Biochemist: The target is a thioredoxin family protein from unclassified Salinisphaera, possibly one domain of it. Target sequence: MIGTTRLTPQALEQRLADGGRPLLVTFIKPDCPWCERQIPQLEELAAQWGDRVDIALVDLADDPSLVQTHELRGAPTLMLFQDGQRLGVKNGFQRRQQLDAFLQHHAGDAA
The binder is an 89-residue minibinder. Starting sequence: SEKEEYKKLIRELLKYYKERGEGPKPSNDKEPSEEEKKIIKKLGITEDQFEDAKFLIYWVLRKKGYSESEIKKLGKELMPDFLKELKKQ

Structure prediction before any mutation:
């Protein structure tokens, strides 16, 4: 089953510690139009990349301290992790083509 | 007044649009209508800016409780004014 998954902050921490496939985390918040716009783009992304990249949402309302932990500048913010290491960050709304380029650059099949 | 409420809507749209962040280059994955193409060309904006503006107008009006028919009507009126203000940014 491929799709986006909403992770609690605790589940995010565990997943980062476990490592494995690349993880694209999108930090979202309530009352956020660009977060709402972002989610359909992530679902489309998951349809193509979901067997190679885990795609997750983390709601900052669940733990506002994540803003400091991950040095977030706003929402949505997308971060790509591999084996607990942050590979890249995108601040603000990203269209599907931008998401594809981001994943290809950091988690591309050639490596 | 209605004029003042209309101006507040434009300011609110501009505020939320700034929260978008600086996105990369425009996408062509959506086809605008012929009427929309004329607006885009006249104002010199990107198709992505138009689609983002269209989304944001819908989002704001829906949040304020406008019906779908009201959103269509008022959104059509707001779009050129909002895009004009966006271009000034």
């Amino acid at each position: 089953m491929i799709g986006t998954t909403r992770l609690t902050p605790q589940a995010l921490e565990q997943r980062l510690a476990d490592g494995g496939r690349p993880l694209l985390v999108t930090f979202i918040k309530p009352d956020c139009p660009w977060c709402e716009r972002q989610i359909p783009q992530l679902e489309e992304l998951a349809a193509q990349w979901g067997d190679r990249v885990d795609i997750a949402l983390v709601d900052l309302a669940d733990d506002p301290s994540l803003v400091q932990t991950h040095e977030l500048r706003g929402a949505p913010t997308l971060m790509l992790f591999q084996d607990g290491q942050r590979l890249g960050v995108k601040n603000g709304f990203q269209r599907r083509q931008q998401l594809d380029a981001f994943l290809q650059h950091h988690a591309g099949d050639a490596a | 007044s209605e004029k003042e409420e209309y101006k507040k809507l434009i300011r609110e749209l501009l505020k939320y649009y700034k929260e978008r962040g600086e996105g990369p280059k425009p996408s062509n994955d959506k086809e605008p209508s012929e009427e929309e193409k004329k607006i885009i060309k006249k104002l010199g904006i990107t198709e992505d800016q138009f689609e983002d503006a269209k989304f944001l107008i819908y989002w704001v009006l829906r949040k304020k409780g406008y019906s779908e028919s009201e959103i269509k009507k008022l959104g059509k009126e707001l779009m050129p004014d909002f895009l004009k203000e966006l271009k000034k940014q």
Every structure and every outcome discussed here is computed, and none of it rests on a binding experiment. The first design carries Y16L/G23N, one swap in helix 1 and one in the loop after it. How does it fare?

Structural biologist: It is favored by the calculation, by a plain margin, and becomes the current lead. Tyr16 packed against the target's Pro33, and its backbone hydrogen-bonded to the target's Trp34. Leu16 keeps the backbone bond but loses the packing, and the binder's Phe55 also loses its contact with Trp34. Residue 23 only grazes the target's Gln98 before and after. The listed contacts show losses, so they don't explain the gain, and the two swaps share the credit.

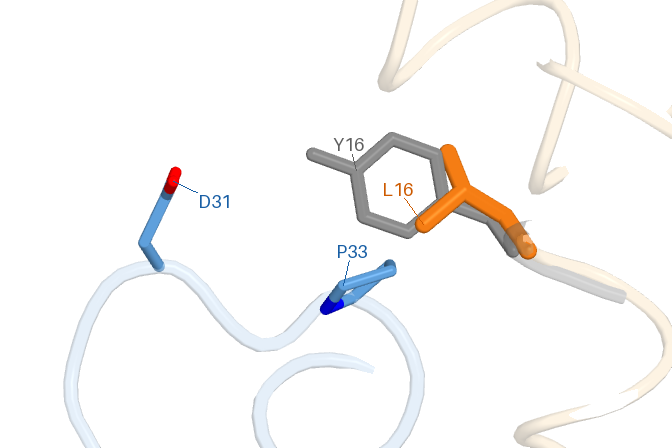
Close-up of Y16L, with the old side chain gray, the new one orange, and target residues Asp31 and Pro33 blue. Throughout, dashed lines are the polar contacts of just the one model drawn; the text goes by what most predictions agree on, which may be fewer bonds.

Biochemist: On that lead, the next design makes G21L/S27E/D52I. The first two are loop positions, and the third is in helix 3.

Structural biologist: This one is predicted to be badly damaging, so the lead stays. The model no longer places the binder with confidence, which leaves no new contacts to read. In the lead, Asp52 packs on the target's Trp34 and forms salt bridges with its Arg37 and Arg95. Isoleucine has no charge to offer two arginines, which is a likely part of the problem. Gly21 has no steady contact and Ser27 only a light one, but neither swap is cleared by this result.

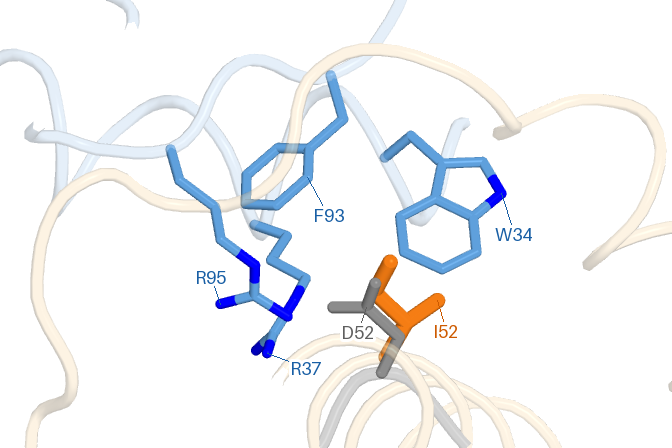
Close-up of D52I, the variant laid onto the earlier design's pose, with target residues Trp34, Arg37, Phe93 and Arg95.

Biochemist: What about E22I/F55W/L56F? Glu22 is in the loop, while Phe55 and Leu56 are neighbors in helix 3.

Structural biologist: It underperforms in silico by a wide margin, and the lead is unchanged. Phe55 packs on the target's Pro33 and Arg37, and Leu56 on Pro33 and Trp34. Both replacements are still hydrophobic but larger, and the predicted docking becomes unreliable. Perhaps there is little spare room here, though the three swaps can't be separated. Glu22 had no steady target contact to lose.

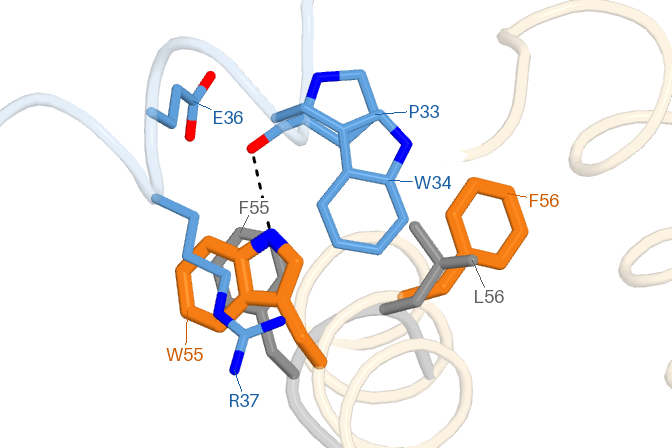
Close-up of F55W and L56F, with target residues Pro33, Trp34, Glu36 and Arg37.

Biochemist: Now E19V/R20W, two adjacent positions in helix 1. Arg20 sits close to the target's Arg95, a like charge.

Structural biologist: The calculation strongly disfavors it, and the design is set aside. Arg20 packs on the target's Trp34 and Phe93 and shares a backbone-to-backbone hydrogen bond with Phe93. Glu19 makes only slight contact with Trp34 and Ala75. Removing the like charge near Arg95 brings no predicted benefit. Tryptophan lacks arginine's charge and much of its polarity, which may matter here, but with no dependable pose that remains a guess.

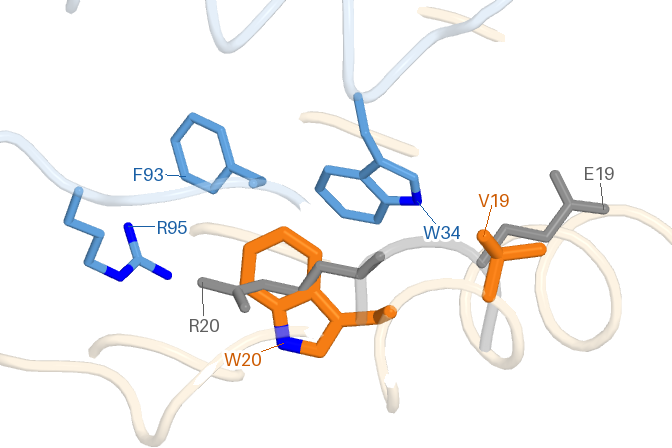
Close-up of R20W and E19V, with target residues Trp34, Phe93 and Arg95.

Biochemist: The next design pairs R20F with W59Y, the second in helix 3. How does that pair do?

Structural biologist: It is expected to hurt, and severely; the current lead holds. Trp59 packs on the target's Asp31, Pro33 and Glu36 and hydrogen-bonds to Glu36. Tyrosine is aromatic too, but smaller, so it may cover less of that surface. Phenylalanine, for its part, lacks arginine's charge. The binder again has no trustworthy placement, and the two effects can't be told apart.

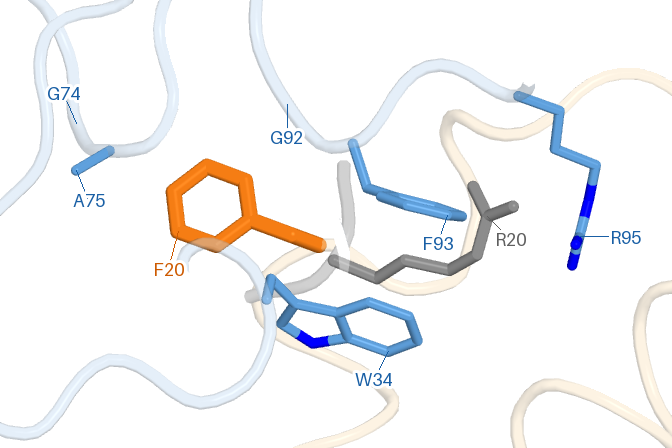
Close-up of R20F, with target residues Trp34, Gly74, Ala75, Gly92, Phe93 and Arg95.

Biochemist: Then E19R/E22S/D29T, three polar or charged positions in helix 1 and the loop.

Structural biologist: The prediction is essentially level, so the three swaps are tolerated but not carried forward. Asp29 had a salt bridge with the target's Arg95, and Thr29 has no steady target contact. Arg19 ends up near the target's Lys29, a like charge. Ser22, like Glu22, makes no lasting contact. The salt bridge from Asp29 therefore looks dispensable, unless another swap in the set offsets its loss.

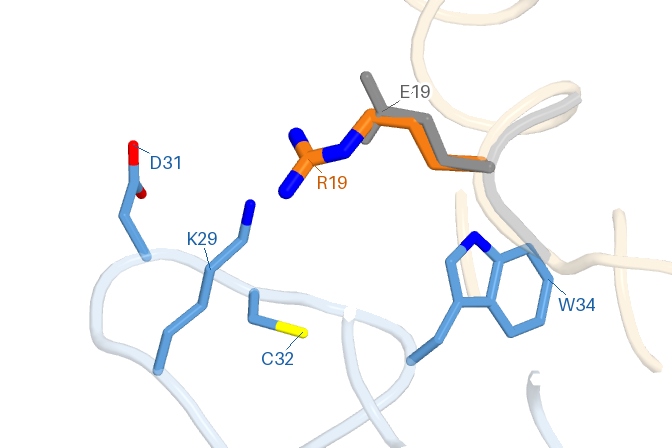
Close-up of E19R, with target residues Lys29, Asp31, Cys32 and Trp34.

Biochemist: Next comes F55M/L56D/W59Y, all three in helix 3.

Structural biologist: In silico this falls far below the lead, which stays in place. The swaps alter three side chains that pack around the target's Pro33, and the model loses its confident pose. An aspartate at 56 puts a charge where leucine packed on Pro33 and Trp34, a poor match for an apolar contact. Methionine and tyrosine may add to the damage, but this design can't divide the blame.

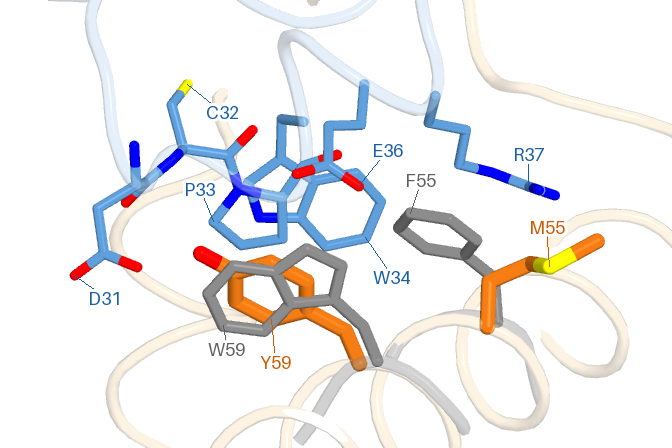
Close-up of W59Y and F55M, the variant laid onto the earlier design's pose, with target residues Asp31, Cys32, Pro33, Trp34, Glu36 and Arg37.

Biochemist: What of N28V/E51D/L83F? These fall in the loop, helix 3 and helix 4.

Structural biologist: It outperforms the lead plainly in silico and replaces it. Glu51 only skimmed the target's Arg37 and Arg95, whereas Asp51 forms salt bridges with both. The shorter acid may simply fit better between them. Val28 touches Arg95 lightly, and residue 83 has no steady target contact either way. Elsewhere, Leu16 now packs on Pro33, Phe55 regains Trp34, and Asn23 hydrogen-bonds to Gln98. In exchange, Tyr17 loses Trp34, and Asp48 loses its packing and backbone hydrogen bond with Arg95. The gain belongs to the set of three.

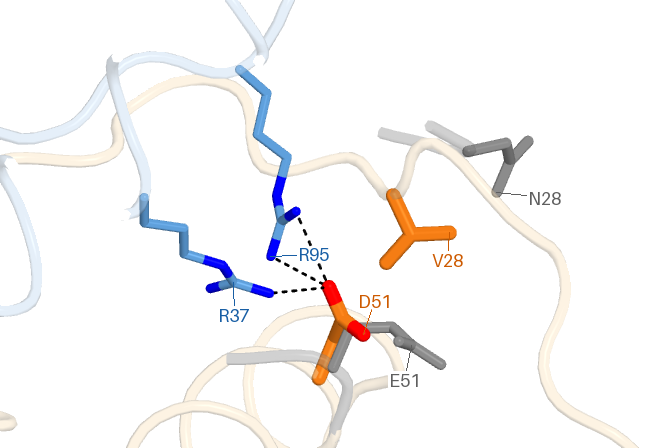
Close-up of E51D and N28V, with target residues Arg37 and Arg95.

Biochemist: On this new lead, the next design makes L16V/D51E/D52N, so position 51 returns to glutamate.

Structural biologist: That is predicted to be heavily damaging, and the lead remains. Asp51 and Asp52 both bridge the target's Arg37 and Arg95. Asparagine is neutral, so it cannot keep its share of those salt bridges. Valine is also smaller than the leucine that packs on Pro33. No firm pose comes out of the model, so the relative weight of the three swaps is unknown.

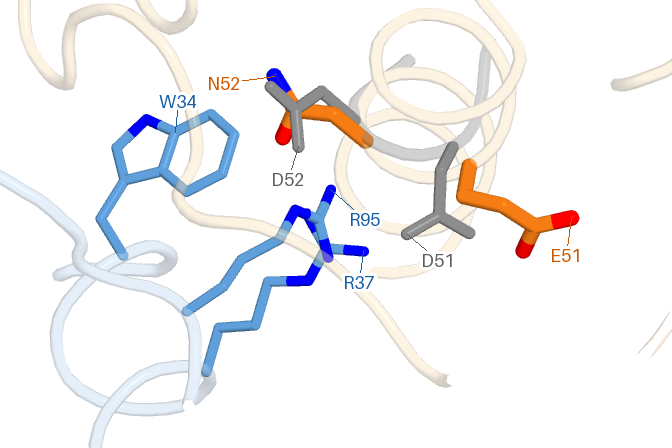
Close-up of D52N and D51E, the variant laid onto the earlier design's pose, with target residues Trp34, Arg37 and Arg95.

Biochemist: How about L9I/K25S/E31K, one swap in helix 1 and two in the loop?

Structural biologist: No real change is predicted, and the lead is kept. Lys25 brushed the target's Gln98, while Ser25 packs on Arg95 instead. Residues 9 and 31 have no steady target contact before or after. The set is tolerated, which suggests that lysine isn't essential at 25.

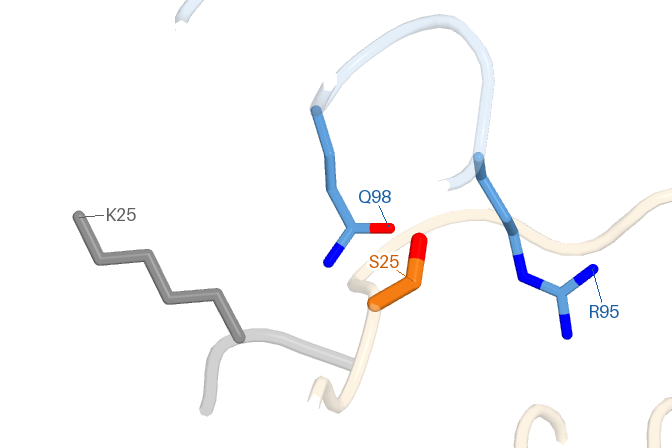
Close-up of K25S, the old binder laid onto the new pose, with target residues Arg95 and Gln98.

Biochemist: Then L16R/D29L, which puts a charge in helix 1 and removes one from the loop.

Structural biologist: The calculation disfavors it plainly, though not drastically, and the lead stands. Arg16 keeps the packing on Pro33 and the backbone bond to Trp34, and adds a salt bridge and a hydrogen bond to the target's Asp31. Leu29 packs on Arg95 but gives up Asp29's hydrogen bond to Gln41. Ser27 gains contacts with Arg95 as well. The tally looks richer, yet the design ranks lower, and the contacts don't say why.

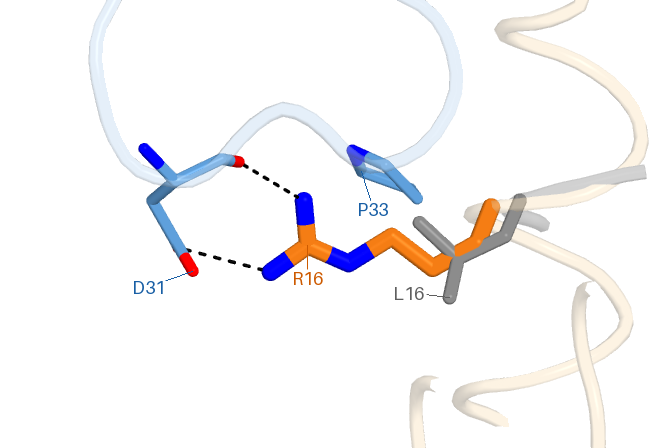
Close-up of L16R, with target residues Asp31 and Pro33.

Biochemist: Now K25S/D48S/E68Y, in the loop, helix 3 and helix 4.

Structural biologist: It is expected to hurt badly, so nothing is carried forward. Asp48 holds a salt bridge with the target's Arg95, and neutral serine cannot. K25S was tolerated in an earlier set on this same lead, so suspicion shifts toward D48S or E68Y. Glu68 had no steady target contact, but with the binder's placement now uncertain, Tyr68 can't be ruled out.

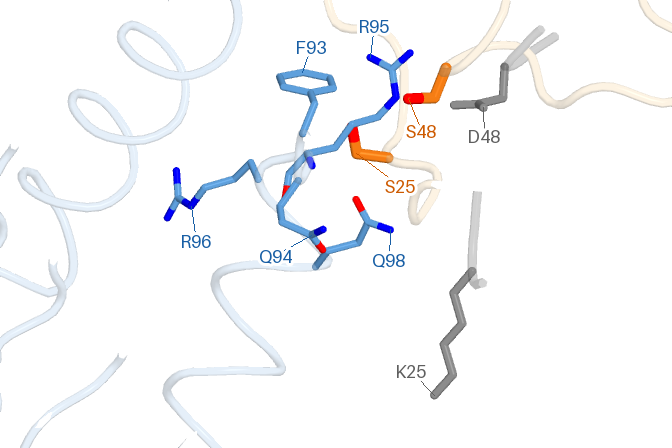
Close-up of K25S and D48S, the variant laid onto the earlier design's pose, with target residues Phe93, Gln94, Arg95, Arg96 and Gln98.

Biochemist: The next design is E31K/F50L. Neither position has a steady contact with the target in the lead.

Structural biologist: Even so, the predicted loss is large, and the lead is retained. The binder shifts on the target: Leu16 loses Pro33 and its backbone bond to Trp34, and Arg20 loses its packing on Trp34. Asp48 picks up extra contacts with Arg95, without rescuing the design. E31K was tolerated in an earlier set, so F50L is the likelier culprit. Leucine is smaller than phenylalanine and may support the binder's own fold less well, but the target contacts can't show that.

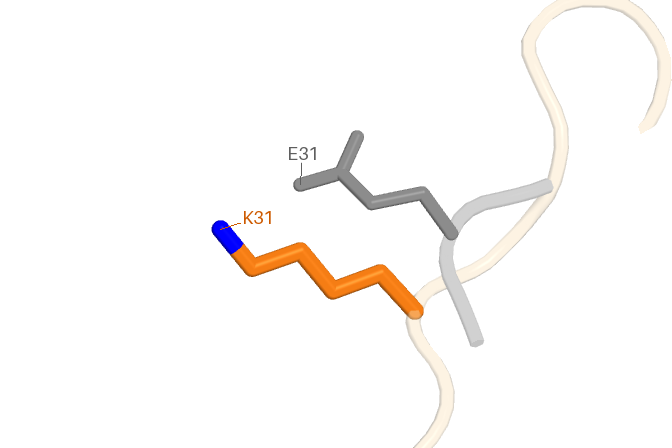
Close-up of E31K, the old binder laid onto the new pose, with no target residue close enough to be drawn.

Biochemist: What does D52N/W59Y do, with both swaps in helix 3?

Structural biologist: It is strongly disfavored, and the lead is unchanged. The binder moves: Tyr59 packs on the target's Pro64 rather than around Pro33, and Asn52 has no steady contact. Arg20 loses Phe93, and Asn23 loses Gln98. Neutral asparagine gives up the charge that paired with two arginines, which may help to loosen the original position, but W59Y could do so too.

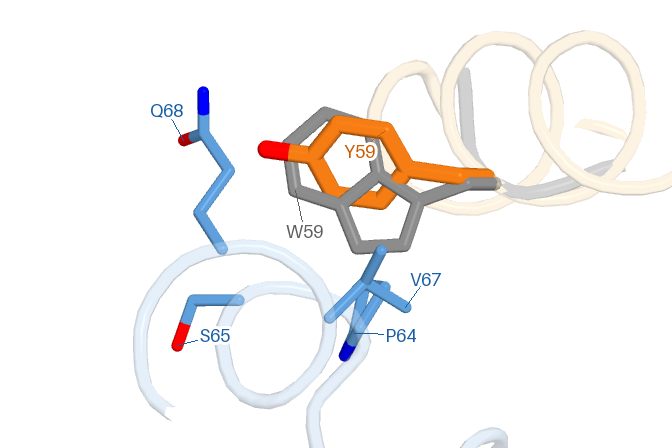
Close-up of W59Y, the old binder laid onto the new pose, with target residues Pro64, Ser65, Val67 and Gln68.

Biochemist: And L16K/D51E?

Structural biologist: It trails the lead by a wide margin in silico and goes no further. Lys16 keeps the backbone bond to Trp34 but not the packing on Pro33. Glu51 is back to grazing Arg37 and Arg95, without the salt bridges that Asp51 makes. Arg20's packing on Phe93 and Asn23's bond to Gln98 also go, while Asp48 gains packing on Arg95. A charged lysine is probably a weaker partner for proline than leucine is, though D51E shares the blame.

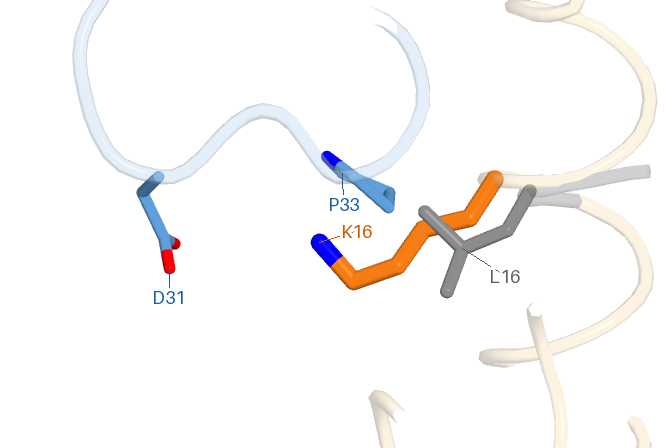
Close-up of L16K, with target residues Asp31 and Pro33.

Biochemist: Next, R20V/L56K, which trades a charge for a hydrophobe in helix 1 and the reverse in helix 3.

Structural biologist: The predicted damage is large, and the lead holds. In this lead, Arg20's side chain also hydrogen-bonds to the backbone of the target's Phe93, which valine cannot do. Lys56 brings a charge to leucine's apolar contact with Pro33 and Trp34. Either could be costly, and the model settles on no clear pose that would separate them.

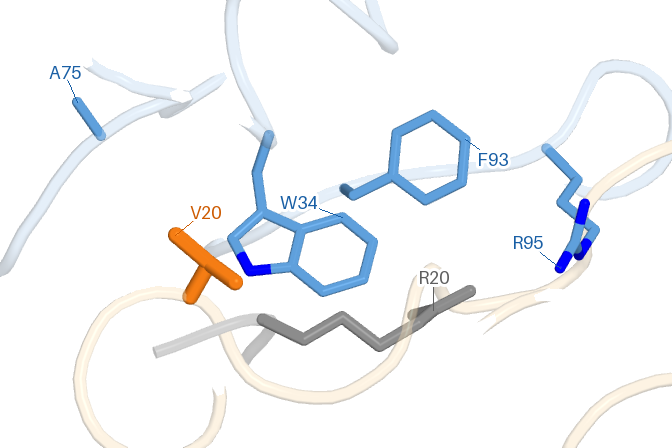
Close-up of R20V, the variant laid onto the earlier design's pose, with target residues Trp34, Ala75, Phe93 and Arg95.

Biochemist: And D52F/L56K, again with both swaps in helix 3?

Structural biologist: This too is predicted to be severely damaging, and it is not adopted. Phenylalanine might still pack on Trp34, but it has no charge for Arg37 and Arg95. Lysine again replaces the leucine that meets Pro33 and Trp34. The interface can't be modelled reliably, so the shares stay unknown.

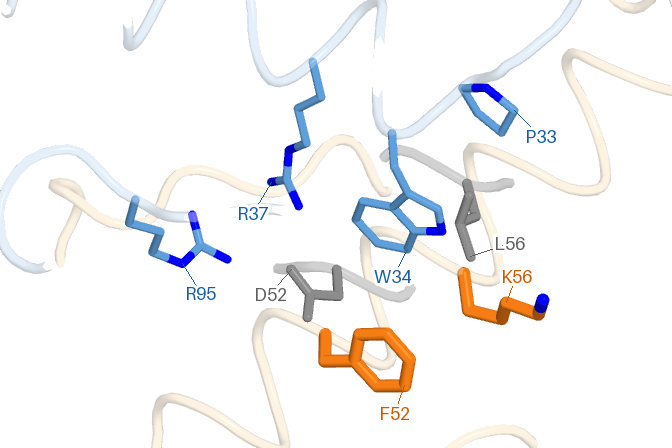
Close-up of D52F and L56K, the variant laid onto the earlier design's pose, with target residues Pro33, Trp34, Arg37 and Arg95.

Biochemist: That was the last design. Which sequence ends up best?

Structural biologist: The lead set by N28V/E51D/L83F, which also carries Y16L/G23N. It ranks plainly above the start, and its predicted interface is confident. Final sequence: SEKEEYKKLIRELLKLYKERGENPKPSVDKEPSEEEKKIIKKLGITEDQFDDAKFLIYWVLRKKGYSESEIKKLGKELMPDFFKELKKQ

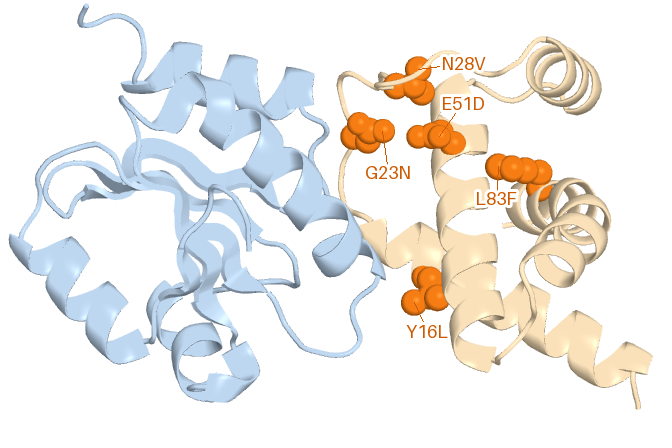
The whole final complex, target pale blue and binder pale orange, with the side chains that differ from the start as orange spheres.

Biochemist: What does this target want from a binder, then?

Structural biologist: The predictions favor a hydrophobic patch ringed by well-placed charges. Phe55, Leu56 and Trp59 cover the target's Pro33 and Trp34, part of the family's active-site motif. Larger aromatics at 55 and 56, methionine at 55, a charge at 56 and tyrosine at 59 all appear only in designs that do far worse. At 16, leucine is the best choice seen; valine, arginine and lysine each sit in a losing design.

Around that patch, the target's Arg37 and Arg95 call for acids. Aspartate is favored at 51 over glutamate, and at 52 over isoleucine, asparagine or phenylalanine. Aspartate at 48 also looks worth keeping. At 20, arginine is preferred to tryptophan, phenylalanine or valine, despite its closeness to Arg95.

Biochemist: How firm is that, and what should a designer avoid?

Structural biologist: Every design combined swaps, so these are leanings rather than isolated effects. Avoid neutralizing the acids that face the arginines, putting charge into the Pro33 and Trp34 patch, and counting contacts as proof of a gain: L16R adds some and still ranks lower. Positions away from the target deserve care too, as F50L suggests. The loop is more forgiving, with changes at 22, 25, 29 and 31 tolerated in at least one set.